Side-chain swaps in a nanobody against a DUF3263 protein

The target was a DUF3263 domain-containing protein from an Acidimicrobiaceae bacterium.

Target sequence: MGRLTGHTRCVALSKMEMSLIEFERTWWADDQPKDSAIADQFSLTTAEYYEQLHALIDSDEALEHDPLVVRRLRRMRDRRRRERFGEIADSSGS

Starting nanobody, numbered sequentially along the chain: DVQLVESGGGLVQAGGSLGLSCAASGTTSDDVYLGWYRQAPGKQREMVATSQDPVVKIYADSAKGRFTISRDNAKNTVYLQMNSLKPEDTAVYYCNYKVEVSIESFLNYWGQGTQVTVSS

Modelled complex:
Amino acid sequence: MGRLTGHTRCVALSKMEMSLIEFERTWWADDQPKDSAIADQFSLTTAEYYEQLHALIDSDEALEHDPLVVRRLRRMRDRRRRERFGEIADSSGS
Amino acid sequence: DVQLVESGGGLVQAGGSLGLSCAASGTTSDDVYLGWYRQAPGKQREMVATSQDPVVKIYADSAKGRFTISRDNAKNTVYLQMNSLKPEDTAVYYCNYKVEVSIESFLNYWGQGTQVTVSS
């Protein structure tokens, strides 16, 4: 168990993963609907894009790569969870 | 609701300067994008300058070196300082405010626009 699972779960961000982060950093500047830009740049459906993005922002490698974007995205997800379930997210510290 | 109030447009001679401002009300969220776009007659609307937090600013090539976007977060106001104006800068300038609702969802707010006319 430990030895076989002890190697890095992610070796490095792929080019695709780096492109997702770069897109999230800059998409808002264009006067183009986000869904259209996603299809144009990645050839992904919106659902496929966000499935990959949600998985990506939980990784340590993504956080190291672009802390500002990843922390913003995590905050946005945590804010939505807090709104849906009340204030459960705020008590984890000590 | 977010409401945007633009001011500062007008008539100016080529080579002159003009400052635009856009006050936003109805939100104090830090997860917003503010910007200036313009539309000249017969052309598509184009980005001029945009800002996300104090670090990220993006300018159109036509604006670089001449225009400066800035923010006053305490007043929820975004500014566009325009210097060395050219007749080609003549357009209706729109303030834009994007509010992140979730990772997947944004609300867009647009001002009604302010006319900038640069005479030669």

Every structure and outcome here came from computer prediction, and none from an experiment.

We begin with Y33L/Q52L/V101A, which was predicted to bind worse than the starting design, our initial template. The nanobody's Tyr33 in CDR1 and Gln52 in CDR2 had both rested against the target's Trp28 and Arg72, with the tyrosine hydrogen-bonding to the arginine. Val101 in CDR3 had only grazed the target. The variant could not be placed reliably, so no single swap could be blamed.

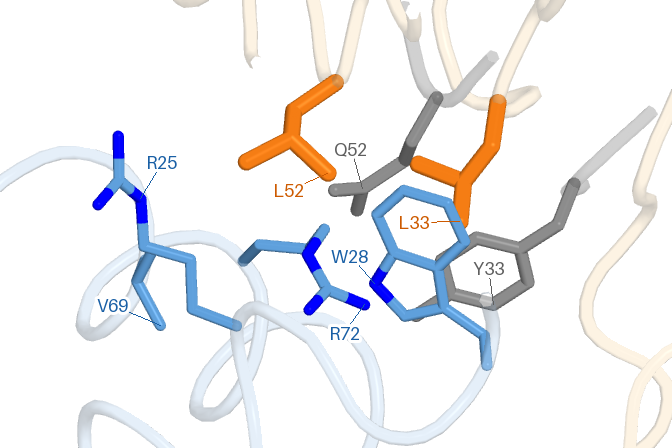
Q52L and Y33L near the target's Trp28 and Arg72, with old side chains in gray, new ones in orange and target residues in blue. Dashes in these pictures mark polar contacts in a single prediction; the text follows the consensus of the predictions, so the two can differ.

I103V made binding far less likely, by the model. Ile103 in CDR3 had lain against the target's helical residues Tyr50, Leu73 and Arg77, and with valine no dependable pose emerged. Valine is one carbon shorter, so perhaps this template needed the extra reach into that largely nonpolar patch.

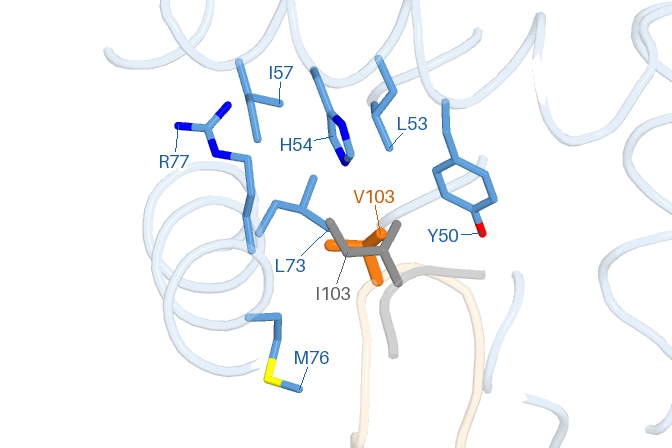
I103V beside the target's Tyr50, Leu73 and Arg77.

Y33P/T50N/E100S was predicted to bind worse. The binder's Thr50 in CDR2 had touched the target's Trp28 and Ala29, while Glu100 in CDR3 had formed a salt bridge with Arg72. Serine cannot make that bridge, and proline may have strained CDR1, but the variant's placement was too uncertain to check either idea.

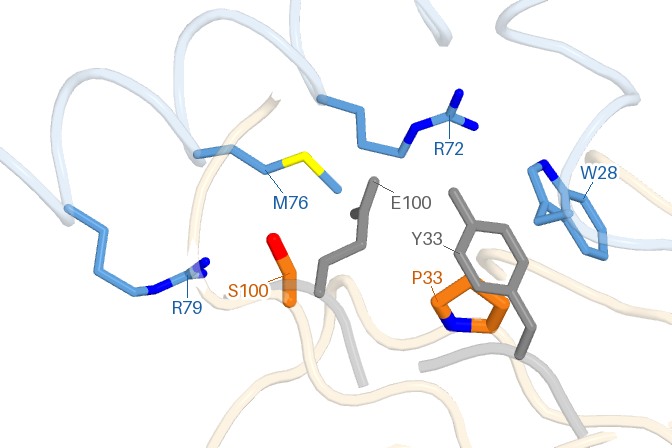
E100S and Y33P with the target's Trp28, Arg72, Met76 and Arg79.

For Q52N/I58S/I103Y, predicted binding fell sharply, and no convincing complex formed. Ile58 in CDR2 had covered the target's Thr26 and Trp28. Shortening both it and Gln52 plausibly left the tryptophan exposed, while a tyrosine at 103 may have been too bulky for the isoleucine's site.

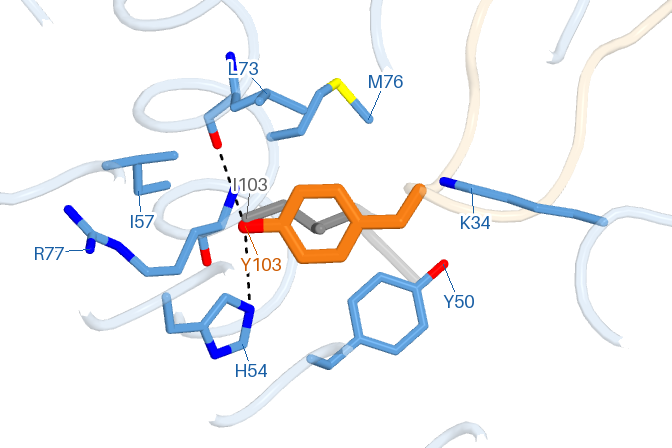
I103Y among the target's Tyr50, His54, Leu73 and Arg77.

D31Y/Y33N/I103V was also far less likely to bind, by the model. The binder's Asp31 in CDR1 had made salt bridges to the target's Arg75 and Arg79, which neutral tyrosine cannot do. The pose was unresolved, however, and I103V alone had already done comparable harm, so we learned little about the CDR1 swaps.

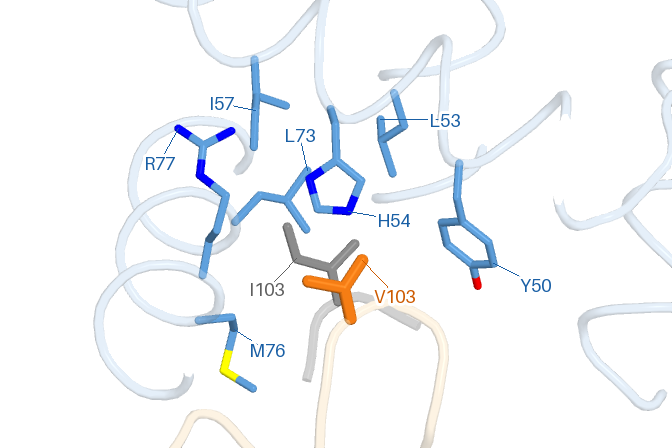
I103V, with the variant laid onto the earlier design's pose, near the target's Tyr50, Leu73 and Arg77.

D31W/Y33W/F106M was predicted to bind worse. Trp31 leaned on the target's Arg72, Arg75 and Met76 without the aspartate's salt bridges. Trp33 stayed against Trp28 and Arg72 but lacked the tyrosine's hydrogen bond, and Met106 in CDR3 took over the phenylalanine's contact with Trp27. Elsewhere, the binder's Ile103 gained a backbone hydrogen bond to the target's Lys34, while its Lys98 lost one to the Trp28 backbone. Added bulk apparently did not make up for the missing polar interactions.

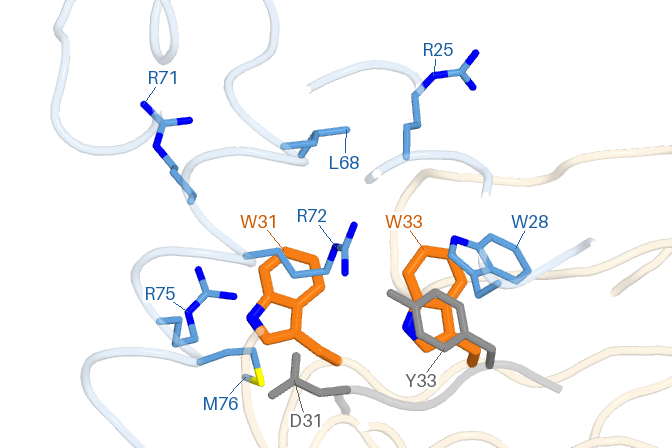
D31W and Y33W facing the target's Trp28, Arg72, Arg75 and Met76.

With S51L/K98Y/S102Y, the prediction was for far worse binding. The binder's Ser51 and Ser102 had been marginal contacts, but Lys98 in CDR3 had lain along the target's Trp28 and hydrogen-bonded to its backbone. A rigid tyrosine might not manage both jobs, although without a trustworthy pose that remained a guess.

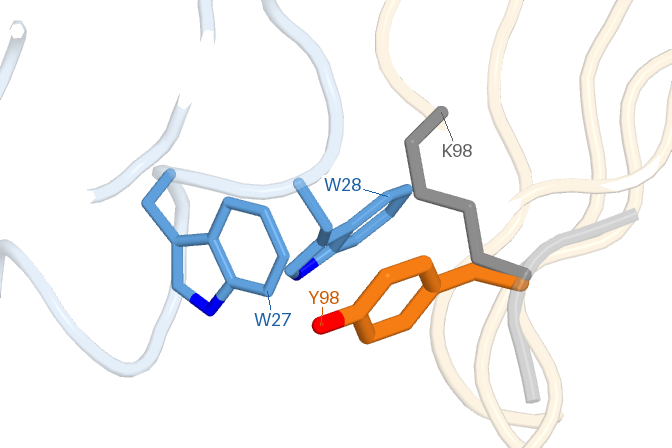
K98Y, with the variant laid onto the earlier design's pose, beside the target's Trp27 and Trp28.

S51M/P54D/E100L was predicted to bind better and became the template. In CDR2, Met51 only brushed the target's Trp28, as serine had, and Asp54 made no lasting contact, like the proline before it. Leu100 gave up the salt bridge to Arg72 but lay against that residue and Met76, keeping the backbone hydrogen bond to Arg79. Leucine may have suited the methionine and the arginine's hydrocarbon stem, though the CDR2 swaps could have helped indirectly.

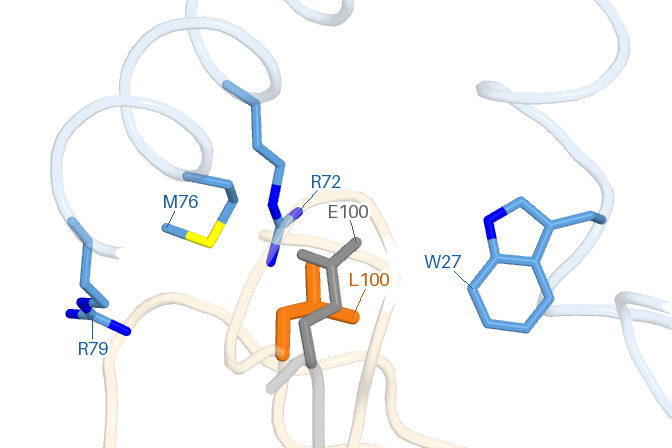
E100L among the target's Trp27, Arg72, Met76 and Arg79.

L34P left the new template far less likely to bind, by the model. Leu34 in CDR1 had scarcely reached the target's Trp28, and proline made no consistent contact. Yet the binder's Tyr33 and Lys98 both came away from Trp27, and framework Tyr37 lost its hydrogen bond to the target's Ala29 backbone. Proline probably distorted the strand that positioned those side chains.

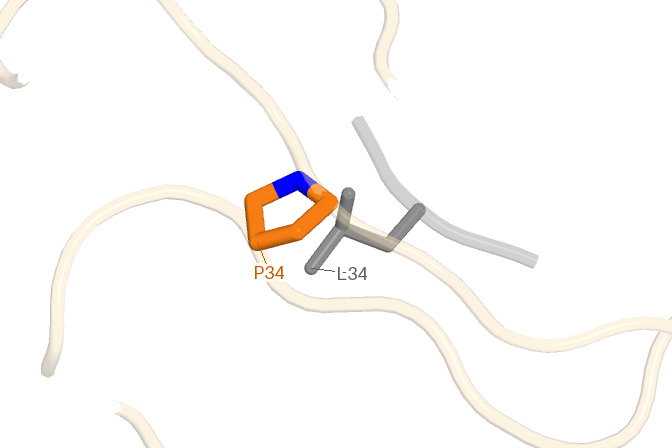
L34P, with no target residue close enough to be drawn.

Predicted binding was far worse for V32Q as well. The backbone of Val32 in CDR1 had hydrogen-bonded to the target's Arg72, and glutamine did not keep that bond. The binder's Tyr33 and Lys98 again left Trp27, and Ile103 left Arg77 while gaining a backbone hydrogen bond to Lys34. The compact, branched valine may have been holding the loop in shape.

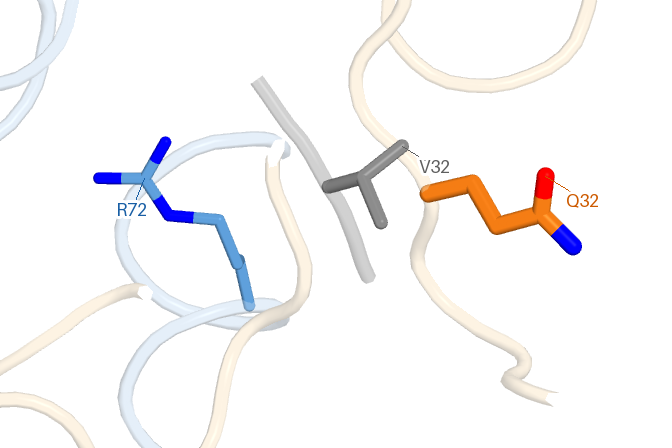
V32Q near the target's Arg72.

Y33G/V99D/V101P was predicted to bind far worse and yielded no credible pose. The binder's Tyr33 had touched the target's Trp27, Trp28 and Arg72, whereas Val99 and Val101 had made little or no contact. Glycine loosens a backbone, proline restricts it and aspartate adds a charge, so any of them might have disturbed the loops.

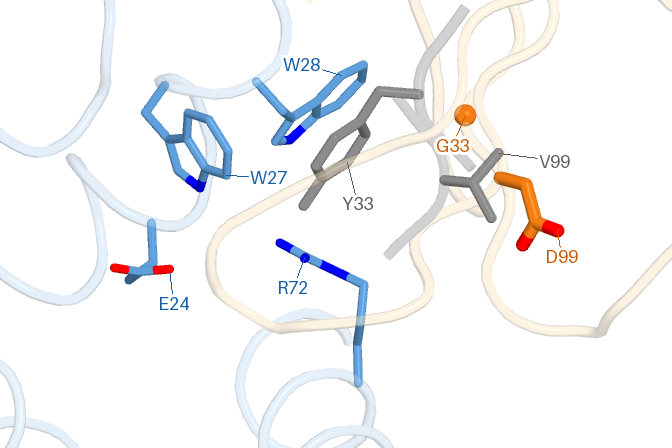
Y33G and V99D near the target's Glu24, Trp27, Trp28 and Arg72.

By the model, D53A/I103T/F106H was less likely to bind. Ala53 in CDR2 lost the aspartate's salt bridge to the target's Arg72. Thr103 touched Leu73, Met76 and Arg77 but no longer Tyr50, while His106 stayed against Trp27. The binder's Gln52 also left Arg72, and its Glu104 lost a hydrogen bond to His54. The cost may have been spread over both loops.

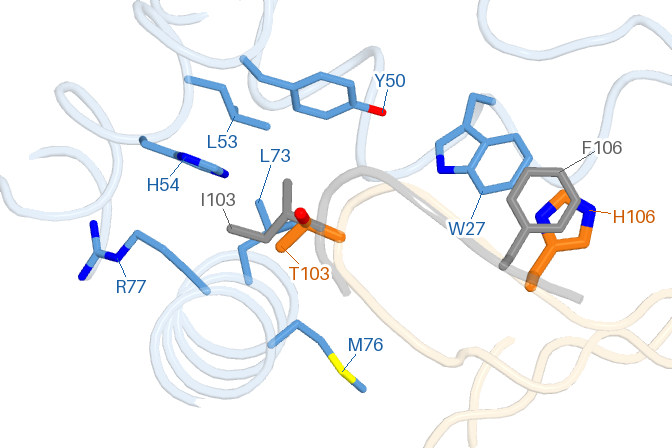
I103T and F106H with the target's Trp27, Tyr50, Leu73 and Arg77.

F106Y was predicted to bind better, and it was carried forward as the template. Phenylalanine had rested on the target's Trp27. Tyrosine kept that contact, reached Lys34 and hydrogen-bonded to its backbone. Because the swap came alone and added only a hydroxyl, that bond was the likeliest source of the gain.

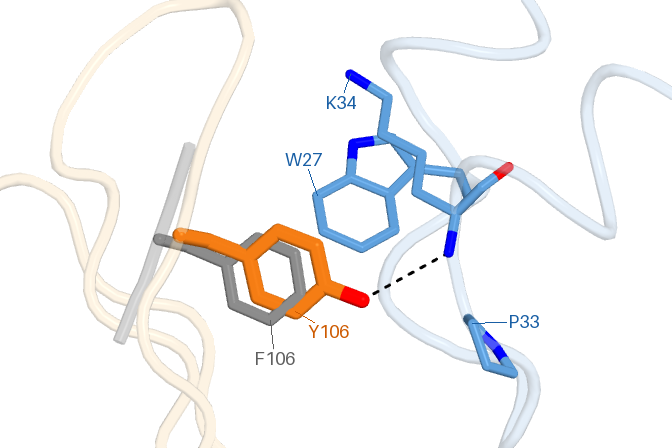
F106Y beside the target's Trp27, Pro33 and Lys34.

S105P made predicted binding far worse. Neither serine nor proline at this CDR3 position held a contact with the target. The binder's Glu104 gained a backbone hydrogen bond to Tyr50, but its Asp31 and Val32 lost their bonds to Arg72, and Tyr37 lost one to the Trp28 backbone. These distant changes suggested that a stiffened CDR3 had shifted the whole nanobody.

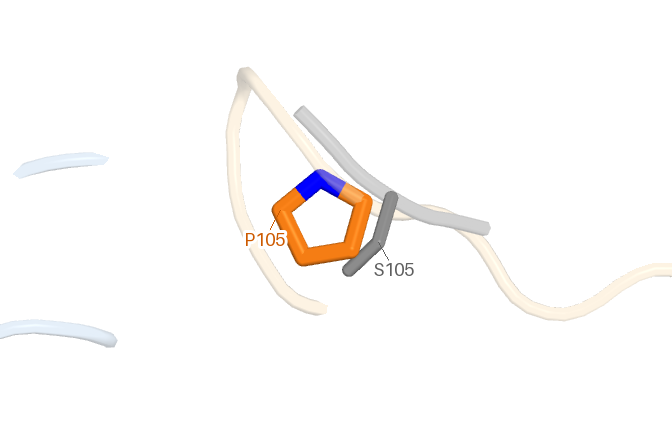
S105P, with no target residue near enough to be shown.

D31E/L100D/I103V was about as likely to bind as the template, by the model, and was not kept. Glu31 retained salt bridges to the target's Arg72 and Arg75 but not Arg79. Asp100 added one to Arg72, which also gained a hydrogen bond from the binder's Tyr33 and lost one from Val32. Val103 matched the isoleucine's contacts with Tyr50, His54, Leu73, Met76 and Arg77. The valine that had been so costly earlier was tolerated here, perhaps because the surrounding interface now held it in place.

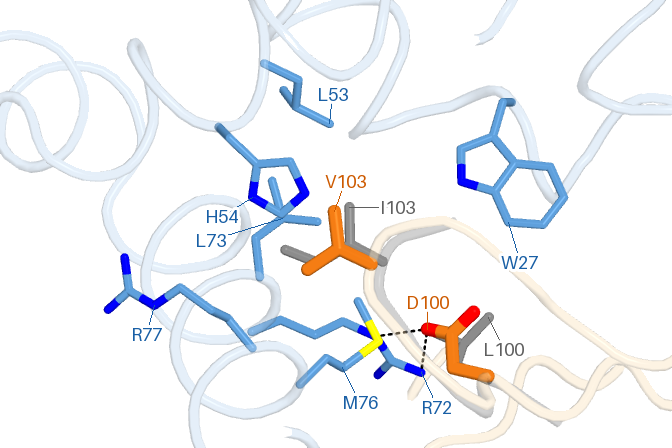
I103V and L100D with the target's His54, Arg72, Leu73, Met76 and Arg77.

Y33A/Q52L/V56T was predicted to bind better and replaced the template. Ala33 touched only the target's Trp28, giving up the tyrosine's contacts with Trp27 and Arg72. Leu52 kept the glutamine's contacts with Trp28 and Arg72, and Thr56 in CDR2 settled against Trp28, which valine had only skimmed. The binder's Asp31 and Val32 lost their bonds to Arg72, and Tyr37 lost its bond to the Trp28 backbone. Those same losses had accompanied S105P, so they could not explain either outcome by themselves. A snugger fit around the tryptophan was possible, but no swap was isolated.

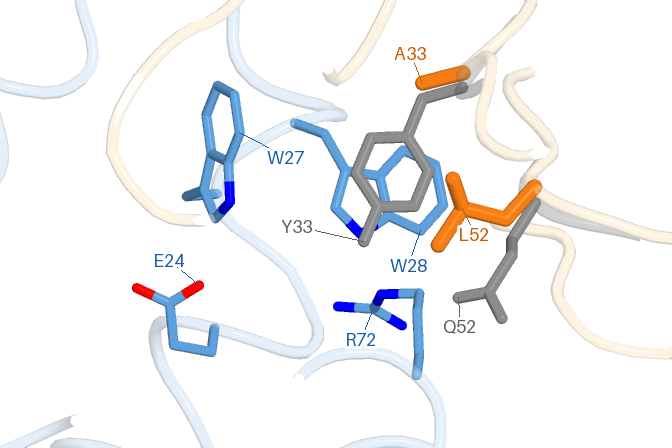
Y33A and Q52L near the target's Trp27, Trp28 and Arg72.

That variant was the best overall, with a confidently modelled interface and far better predicted binding than the start. It carried Y33A/S51M/Q52L/P54D/V56T/E100L/F106Y.

Final sequence: DVQLVESGGGLVQAGGSLGLSCAASGTTSDDVALGWYRQAPGKQREMVATMLDDVTKIYADSAKGRFTISRDNAKNTVYLQMNSLKPEDTAVYYCNYKVLVSIESYLNYWGQGTQVTVSS

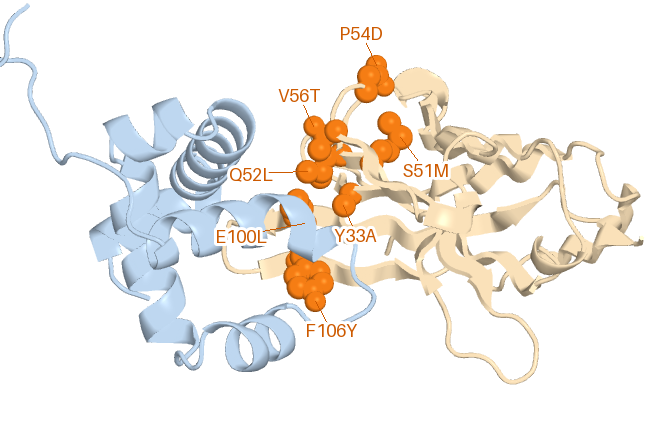
The whole final complex, with the target in pale blue, the binder in pale orange and side chains that differ from the start as orange spheres.

So what did the predictions favor against this target? They favored enclosing its Trp28 with small or aliphatic side chains, here Ala33, Thr50, Leu52, Thr56 and Ile58, along with Lys98, which also bonded to its backbone. An aromatic ring at binder position 33 was not required. They favored tyrosine at 106, with its ring on the target's Trp27 and a hydrogen bond to the Lys34 backbone, the one gain traced to a single swap.

The better designs kept an acid at binder position 31 for the target's Arg75 and Arg79. Position 100 accommodated leucine or an acid beside Met76. Isoleucine was the safest choice at 103, against Tyr50 and Leu73, with Glu104 next door engaging His54 and Arg80. The framework contributed too, with Tyr37 bonding to the target's Ala29 backbone and Arg45 pairing with the target's own Asp31.

The predictions argued against proline at binder positions 34 and 105, glutamine at 32 and, less certainly, aromatic replacements at 31, 98 and 103. Side chains that hardly met the target still mattered, probably because they shaped the loops that did.